# Reshaping a nanobody against a DinB-like protein

An arginine stood out on one helix of the target, a DinB-like domain-containing protein from the FCB group of bacteria. In the starting model, acidic and polar side chains of a nanobody gathered around it.

Target sequence: MDDPRLREILNLLDPSAGKRLWYGGSTVIGCLRGVTPEQAAWRPAPKRHSIWELTLHLAYWKYAVRRHLEALPQGTFPRSPANWPAVPRPADARLWKADRALLRAEHFGLVKAVRAFDPLRLDEGVLGSGNYLFVDLLFGAVSHDLYHVGQIQVLKRLQQTRRGRAK

Starting nanobody: QVQLAETGGGLVQPGGARTLSCAASESIYSFIMLGWYRQAPGKPRELVAEIETDGTTEYGDSLKGRFTISRDNAANTVNLQMNNLAPEDTALYYCNAFRYLNHSAYDYWGQGTQVTVSS

In silico complex, binder last:
């Protein structure tokens, strides 16, 4: 079923291979390419989130949105606590790979749920969410990706500057 | 306790092909990563291939193209197709399944299946 809103949401969540968004930036998956576990664990300040924390936060909210779309009960996201799951300490390469794998699994699980979503329901209210419509939830998910990709890119750049000064 | 059972090993002539299969005692979807590792005598265990829940794969250096990892949902197995085998591929091949829930990470290993490529 073709609906322009759903089509554009999918173009932003799951752009075709080789096709660039008109914004030109990294995808939520692509922005993590080459990030080491040590770089992922680094916090720029005690009250600021690391790339790893942002990765799990993104995975959690993709999970949460998907459950609304599928009308399934809140469940068993495999990291805790909700919203901002704890990251491993100390940094560990296999655990970082596994958490990137978790983000991919939740991302493509969300994409699949959006592809299967009935476009006639886009203007329906999301049960238990007050004034949110499904269309608002989905554009919110897109915006959430872009917002946090921006943060991740800044955190990557800050670590390049730190290494430069240490020389 | 998770059980992993490898099959498909044996003696192979150079240039030959072989498919290894790993049956899991639980759904293969309960693991965030599934894979194959190998260990030749006197060498450390090394990654051969790994497949993630979404189908993303990773291969050991120079094995991509010759080796292909896949899942068979109906059989609940993770499989390794090996082509153009050479004596340097002789090793004990291990199935691996990785579970990571909350703060608990577990690697499960099979007992291994020997692949021997005659010289």
């Amino acid at each position: 079923m073709d609906d322009p809103r759903l089509r554009e949401i999918l173009n932003l969540l799951d752009p075709s291979a080789g096709k660039r968004l008109w914004y030109g930036g990294s995808t939520v998956i692509g922005c993590l390419r080459g990030v080491t576990p040590e770089q992922a664990a680094w916090r720029p300040a005690p009250k600021r989130h690391s790339i790893w924390e942002l990765t799990l936060h993104l995975a959690y909210w993709k999970y949460a949105v998907r459950r609304h779309l599928e009308a399934l009960p809140q469940g068993t996201f495999p990291r805790s606590p909700a919203n901002w799951p704890a990251v491993p300490r100390p940094a560990d390469a296999r655990l970082w790979k596994a958490d990137r794998a978790l983000l991919r699994a939740e991302h493509f699980g969300l994409v699949k749920a959006v592809r299967a979503f009935d476009p006639l329901r886009l203007d329906e209210g999301v049960l238990g969410s007050g004034n949110y419509l499904f269309v608002d939830l989905l554009f919110g998910a897109v915006s959430h990706d872009l917002y946090h990709v921006g943060q991740i890119q800044v955190l990557k750049r800050l670590q390049q500057t730190r290494r430069g000064r240490a020389k | 306790q998770v059980q992993l059972a490898e099959t498909g090993g044996g003696l192979v002539q150079p240039g030959g092909a072989r498919t290894l299969s790993c049956a899991a005692s639980e759904s293969i979807y309960s693991f965030i990563m599934l894979g194959w590792y190998r260990q030749a005598p006197g060498k450390p265990r090394e990654l051969v291939a790994e497949i993630e829940t979404d189908g993303t794969t990773e291969y050991g250096d120079s094995l991509k193209g010759r080796f292909t990892i896949s899942r068979d949902n109906a059989a609940n197995t993770v499989n390794l197709q090996m082509n153009n085998l050479a004596p340097e591929d002789t090793a004990l091949y291990y199935c691996n399944a990785f579970r990571y829930l909350n703060h608990s990470a577990y690697d499960y290993w099979g007992q291994g299946t020997q692949v021997t490529v005659s010289s």

Nothing was measured in a laboratory: all structures were predicted, and a computed interface score decided each outcome. Numbering runs sequentially along each chain, not by an antibody scheme.

That arginine, Arg94, formed salt bridges with the binder's Glu50 and Asp107 and hydrogen bonds with its Tyr37 and Asn96. The site continued along the helix and onto a neighboring loop. Each step made swaps in the best design so far, called the template, and was compared with it.

## N102S

The CDR3 swap N102S ranked far lower. Asn102 had made a backbone-to-backbone hydrogen bond with the target's Pro78, whereas the variant could not be placed reliably. Serine has the same backbone groups, so that contact alone did not explain the loss.

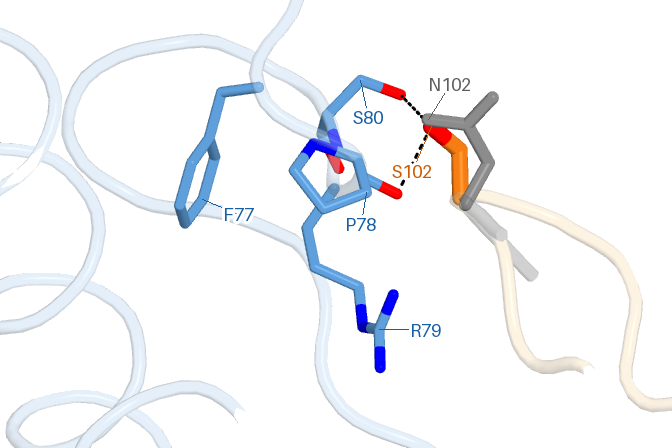
N102S near target loop residues Phe77 to Ser80, with the old side chain gray, the new one orange and the target blue. These views use one predicted model apiece and draw its polar contacts as dashes; the text follows the consensus of the predictions, so the two can differ.

## T56S

In CDR2, T56S was predicted to diminish binding greatly. Thr56 had only grazed the target's Arg104, yet removing its methyl group left the complex uncertain. The contacts offered no explanation.

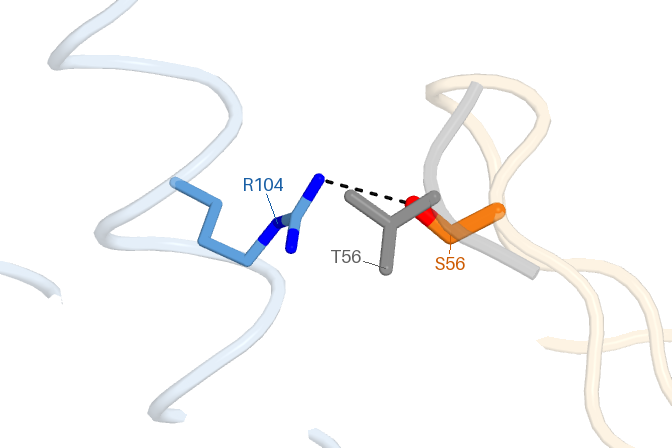
T56S beside the target's Arg104.

## T53L/E58D

The CDR2 pair T53L/E58D was far superior by the score and became the template. Leu53 kept the packing against target Ala105, and Asp58 kept the salt bridge to target Lys97. The binder's Ile32 also reached Ala98, while its Asp54 left Phe108 and formed a salt bridge with Arg104. Leucine may have suited the nonpolar alanine better, but neither swap was tested alone.

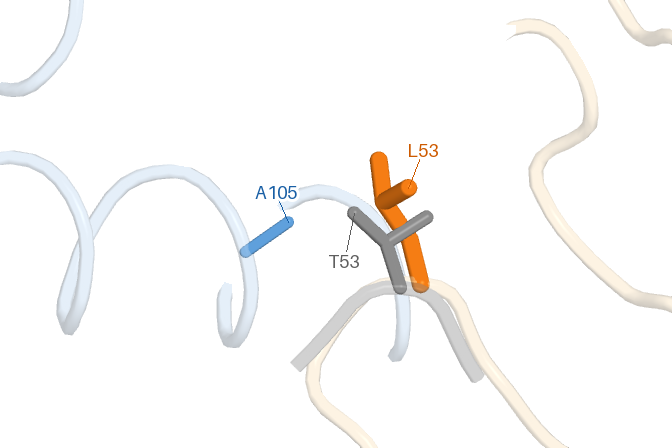
T53L beside the target's Ala105.

## D107E

D107E, in CDR3, was predicted to boost binding and was carried forward. Both acids formed a salt bridge with target Arg94. Elsewhere, the binder's Tyr100 gained hydrogen bonds to Asp99, lost its backbone bond to Arg79, and took over packing against Pro78 from binder Leu101. The longer glutamate may have let CDR3 settle differently.

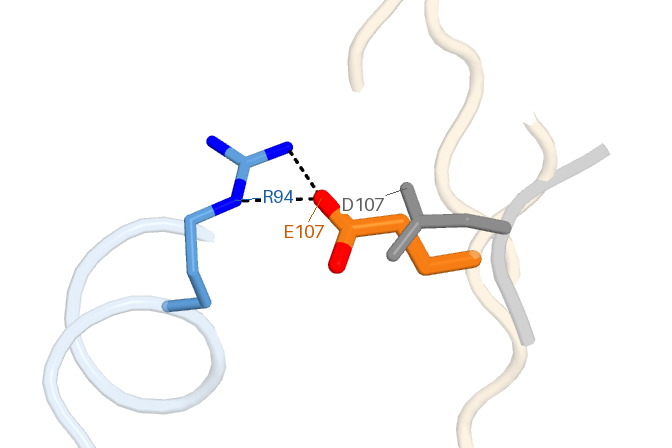
D107E beside the target's Arg94.

## F98G

With F98G in CDR3, the design ranked far lower. Phe98 had rested against the target's Arg94, Leu95 and Ala98, and without it no dependable arrangement emerged. Glycine probably left a hollow there and loosened the loop.

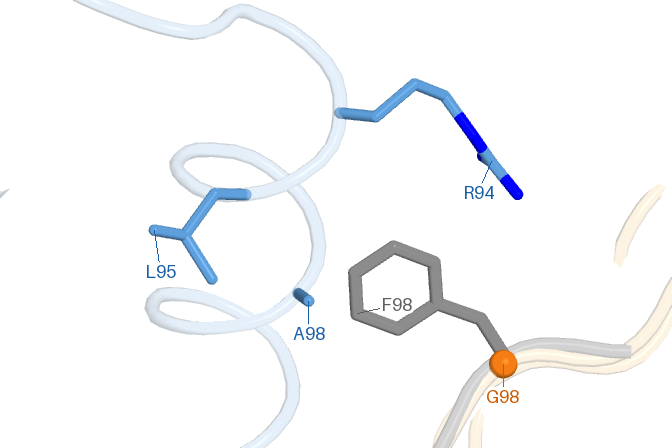
F98G laid onto the template's pose, near target Arg94, Leu95 and Ala98.

## E52D/L53E

Together, the CDR2 swaps E52D/L53E were far inferior by the score. Glu52 had touched target Ala101 and paired with Arg104, while Leu53 covered Ala105. The variant's placement was doubtful. A shorter acid might have missed the arginine, or a new charge might have suited the alanine poorly; this step could not separate them.

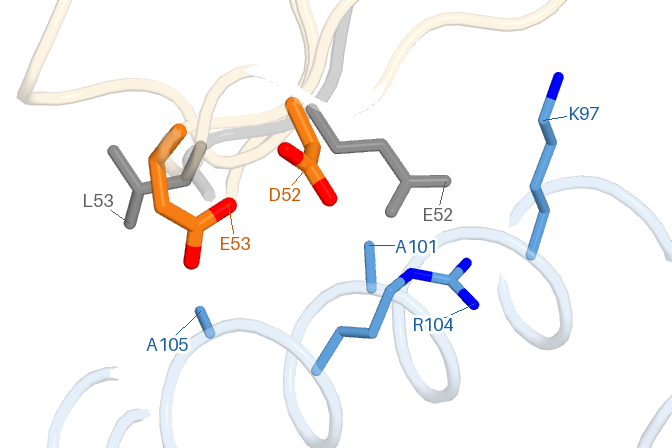
E52D/L53E laid onto the template's pose, near target Lys97, Ala101, Arg104 and Ala105.

## I32Y/E107D

I32Y/E107D, which paired a CDR1 swap with a CDR3 reversion, was predicted to diminish binding sharply. Ile32 had sat against target Ala101 and Leu102, and Glu107 had bridged to Arg94. No trustworthy complex remained. Since earlier designs had docked with Asp107, suspicion fell on the bulky tyrosine, without proof.

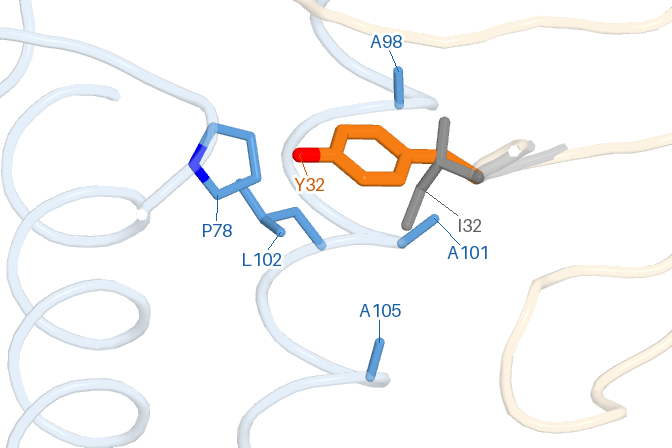
I32Y laid onto the template's pose, near target Ala98, Ala101 and Leu102.

## Y100F

The CDR3 swap Y100F ranked lower. Phenylalanine retained packing against the target's Pro78, Arg79, Ala98 and Leu102 and added Leu95. However, it lost the hydrogen bonds to the Asp99 side chain and the backbone of Ala98 and Asp99, suggesting that the hydroxyl mattered. The binder's His103 also slipped off Arg79.

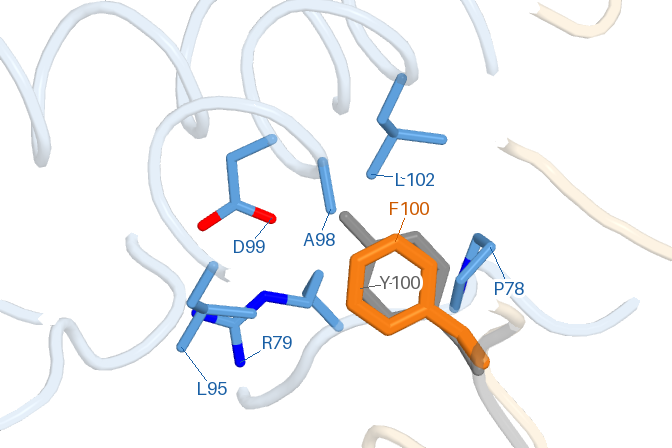
Y100F among target Pro78, Arg79, Leu95, Ala98, Asp99 and Leu102.

## M33T/F98L

By the score, M33T/F98L, in CDR1 and CDR3, was far inferior. Met33 had covered target Lys97 and Ala98, next to the patch under the binder's Phe98. The variant found no convincing fit. Two smaller side chains may have left the helix poorly covered, though neither could be blamed individually.

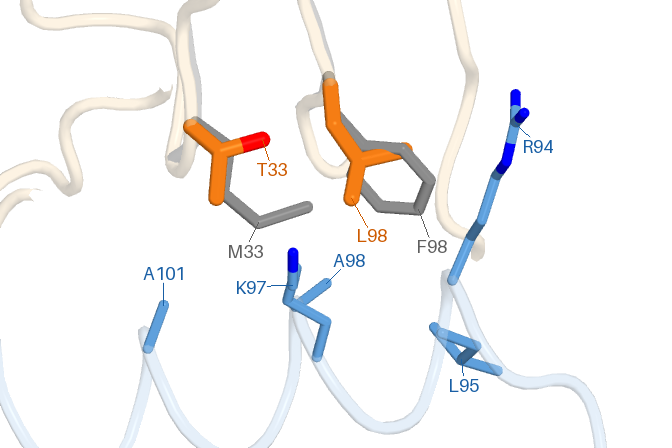
M33T/F98L near target Arg94, Leu95, Lys97, Ala98 and Ala101.

## I32W

I32W, in CDR1, ranked far lower than the template. Isoleucine had fitted against target Ala101 and Leu102, but with tryptophan the binding mode became uncertain. Like the earlier tyrosine variant, this suggested too little room for a large ring.

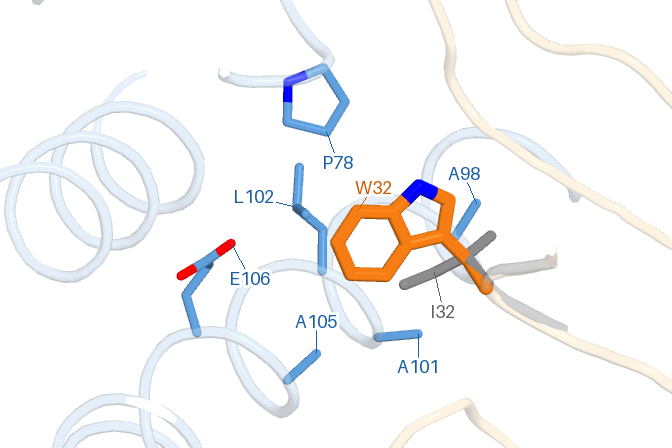
I32W laid onto the template's pose, near target Pro78, Ala101, Leu102 and Ala105.

## E52F

The CDR2 swap E52F left the ranking about level, and the template stayed. Phenylalanine gave up the salt bridge to target Arg104 but lay against Lys97, Ala101 and Arg104. The binder's Leu53 and Asp54 lost their packing against Ala105 and Arg104, respectively. The ring's broad surface may have offset those losses.

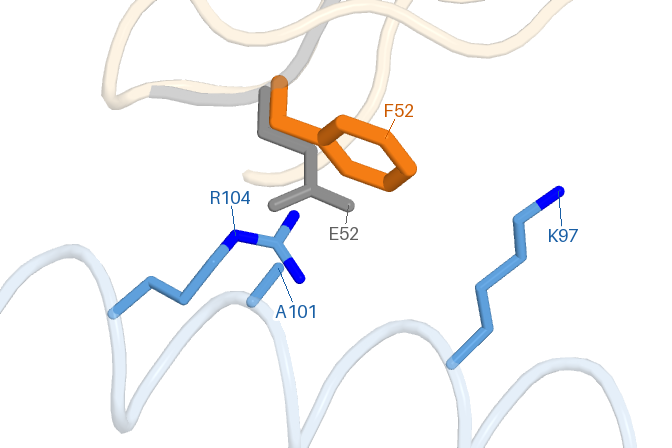
E52F beside target Lys97, Ala101 and Arg104.

## Y100H

Y100H, in CDR3, was predicted to diminish binding severely. Histidine made hydrogen bonds to target Arg79 and Asp99 and still touched Ala98, but lost Pro78, Leu102 and the bonds to the helix backbone. The binder's His103 also parted from Arg79 and Ser80. The smaller ring apparently could not fill the space between loop and helix.

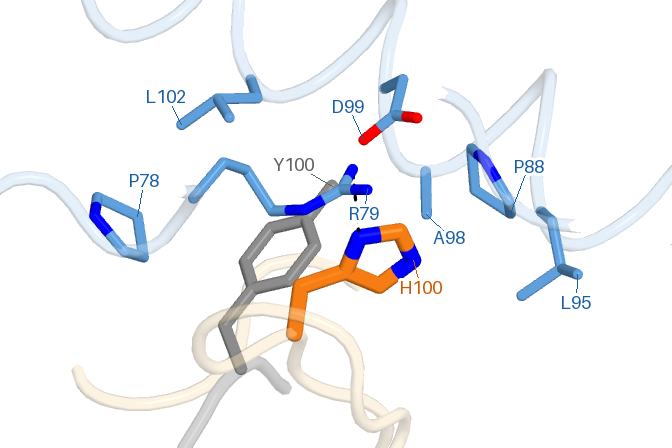
Y100H among target Pro78, Arg79, Ala98, Asp99 and Leu102.

## E52I

In CDR2, E52I was inferior by the score. Isoleucine touched target Ala101 and Arg104 without the salt bridge, and the binder's Leu53 lost Ala105. Unlike phenylalanine, it did not reach Lys97, so it may have supplied too little packing to replace the charge.

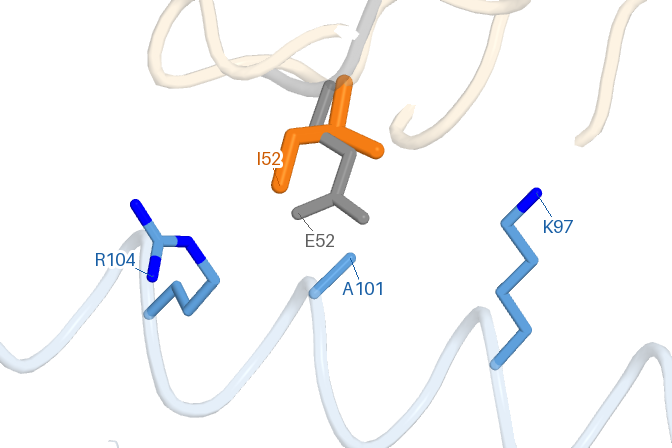
E52I beside target Lys97, Ala101 and Arg104.

## D54S

The CDR2 swap D54S ranked higher and entered the template. By this stage Asp54 lay against target Arg104 and Phe108 with no salt bridge. Serine kept only Arg104, while the binder's Met33 gained Ala101. Removing an unpaired charge beside a nonpolar ring may have helped.

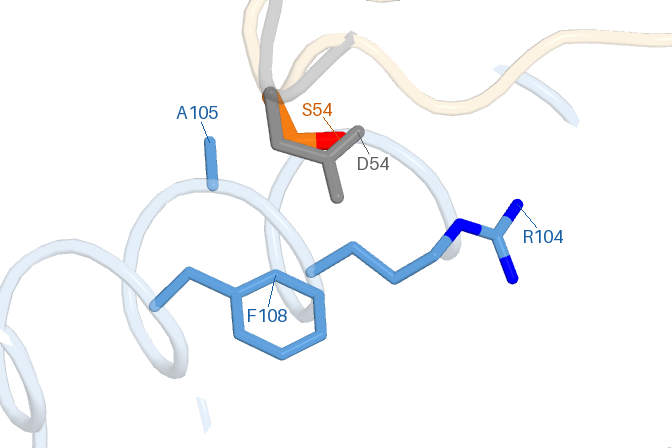
D54S near target Arg104, Ala105 and Phe108.

## F98Y

Predicted binding was essentially unchanged by F98Y in CDR3, and the swap was not kept. Tyrosine held on to target Arg94 and Ala98 but lost Leu95. An aromatic ring seemed sufficient, with or without a hydroxyl.

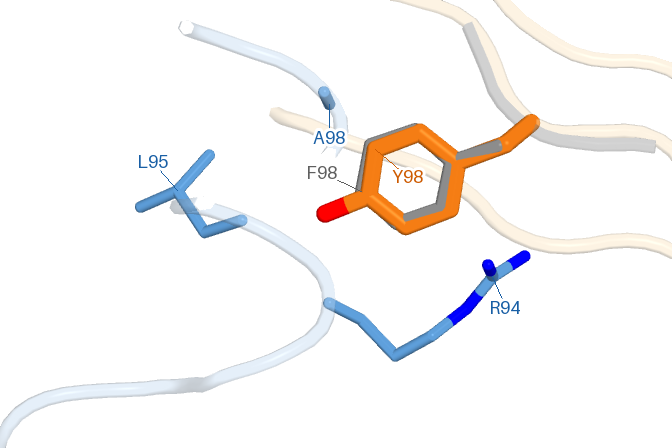
F98Y near target Arg94, Leu95 and Ala98.

## T56R

T56R, in CDR2, was comparable by the score and was not adopted. Like threonine, arginine leaned against target Arg104, but it brought positive charges close together. Packing may have balanced the repulsion.

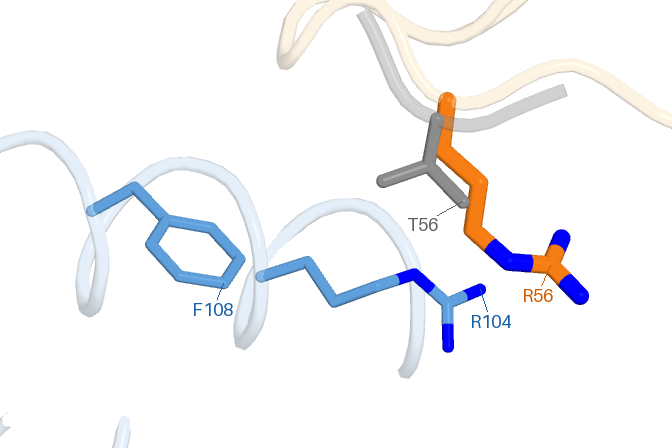
T56R near target Arg104 and Phe108.

## T53L/D54S/E58D/D107E

The best design overall carried T53L/D54S/E58D/D107E. It ranked far higher than the starting nanobody, and its interface was predicted with confidence.

Final nanobody: QVQLAETGGGLVQPGGARTLSCAASESIYSFIMLGWYRQAPGKPRELVAEIELSGTTDYGDSLKGRFTISRDNAANTVNLQMNNLAPEDTALYYCNAFRYLNHSAYEYWGQGTQVTVSS

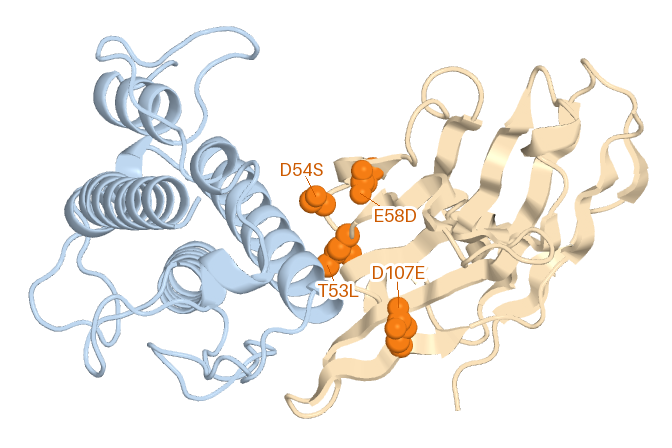
The final complex, with the target pale blue, the binder pale orange and the side chains of T53L/D54S/E58D/D107E as orange spheres.

## What the target wants from a binder

The predictions favored acids facing the helix's basic residues. The binder's Glu50 and Glu107 met target Arg94, supported by Tyr37 and Asn96, while Glu50 and Asp58 met Lys97. Binder positions 37, 50 and 96 were never varied. Opposite target Arg104, position 52 accepted glutamate or phenylalanine, and position 54 did better with serine than aspartate.

Along the helix's nonpolar face, the favored binder residues were Ile32, Met33, Leu53 and either phenylalanine or tyrosine at 98. Position 100 preferred tyrosine, whose ring spanned loop and helix and whose hydroxyl offered hydrogen bonds.

The predictions argued against a large ring at binder position 32, isoleucine at 52, glycine at 98, and phenylalanine or especially histidine at 100. They also disfavored the pairs E52D/L53E and M33T/F98L and, for reasons the contacts did not reveal, serine at 56 or 102.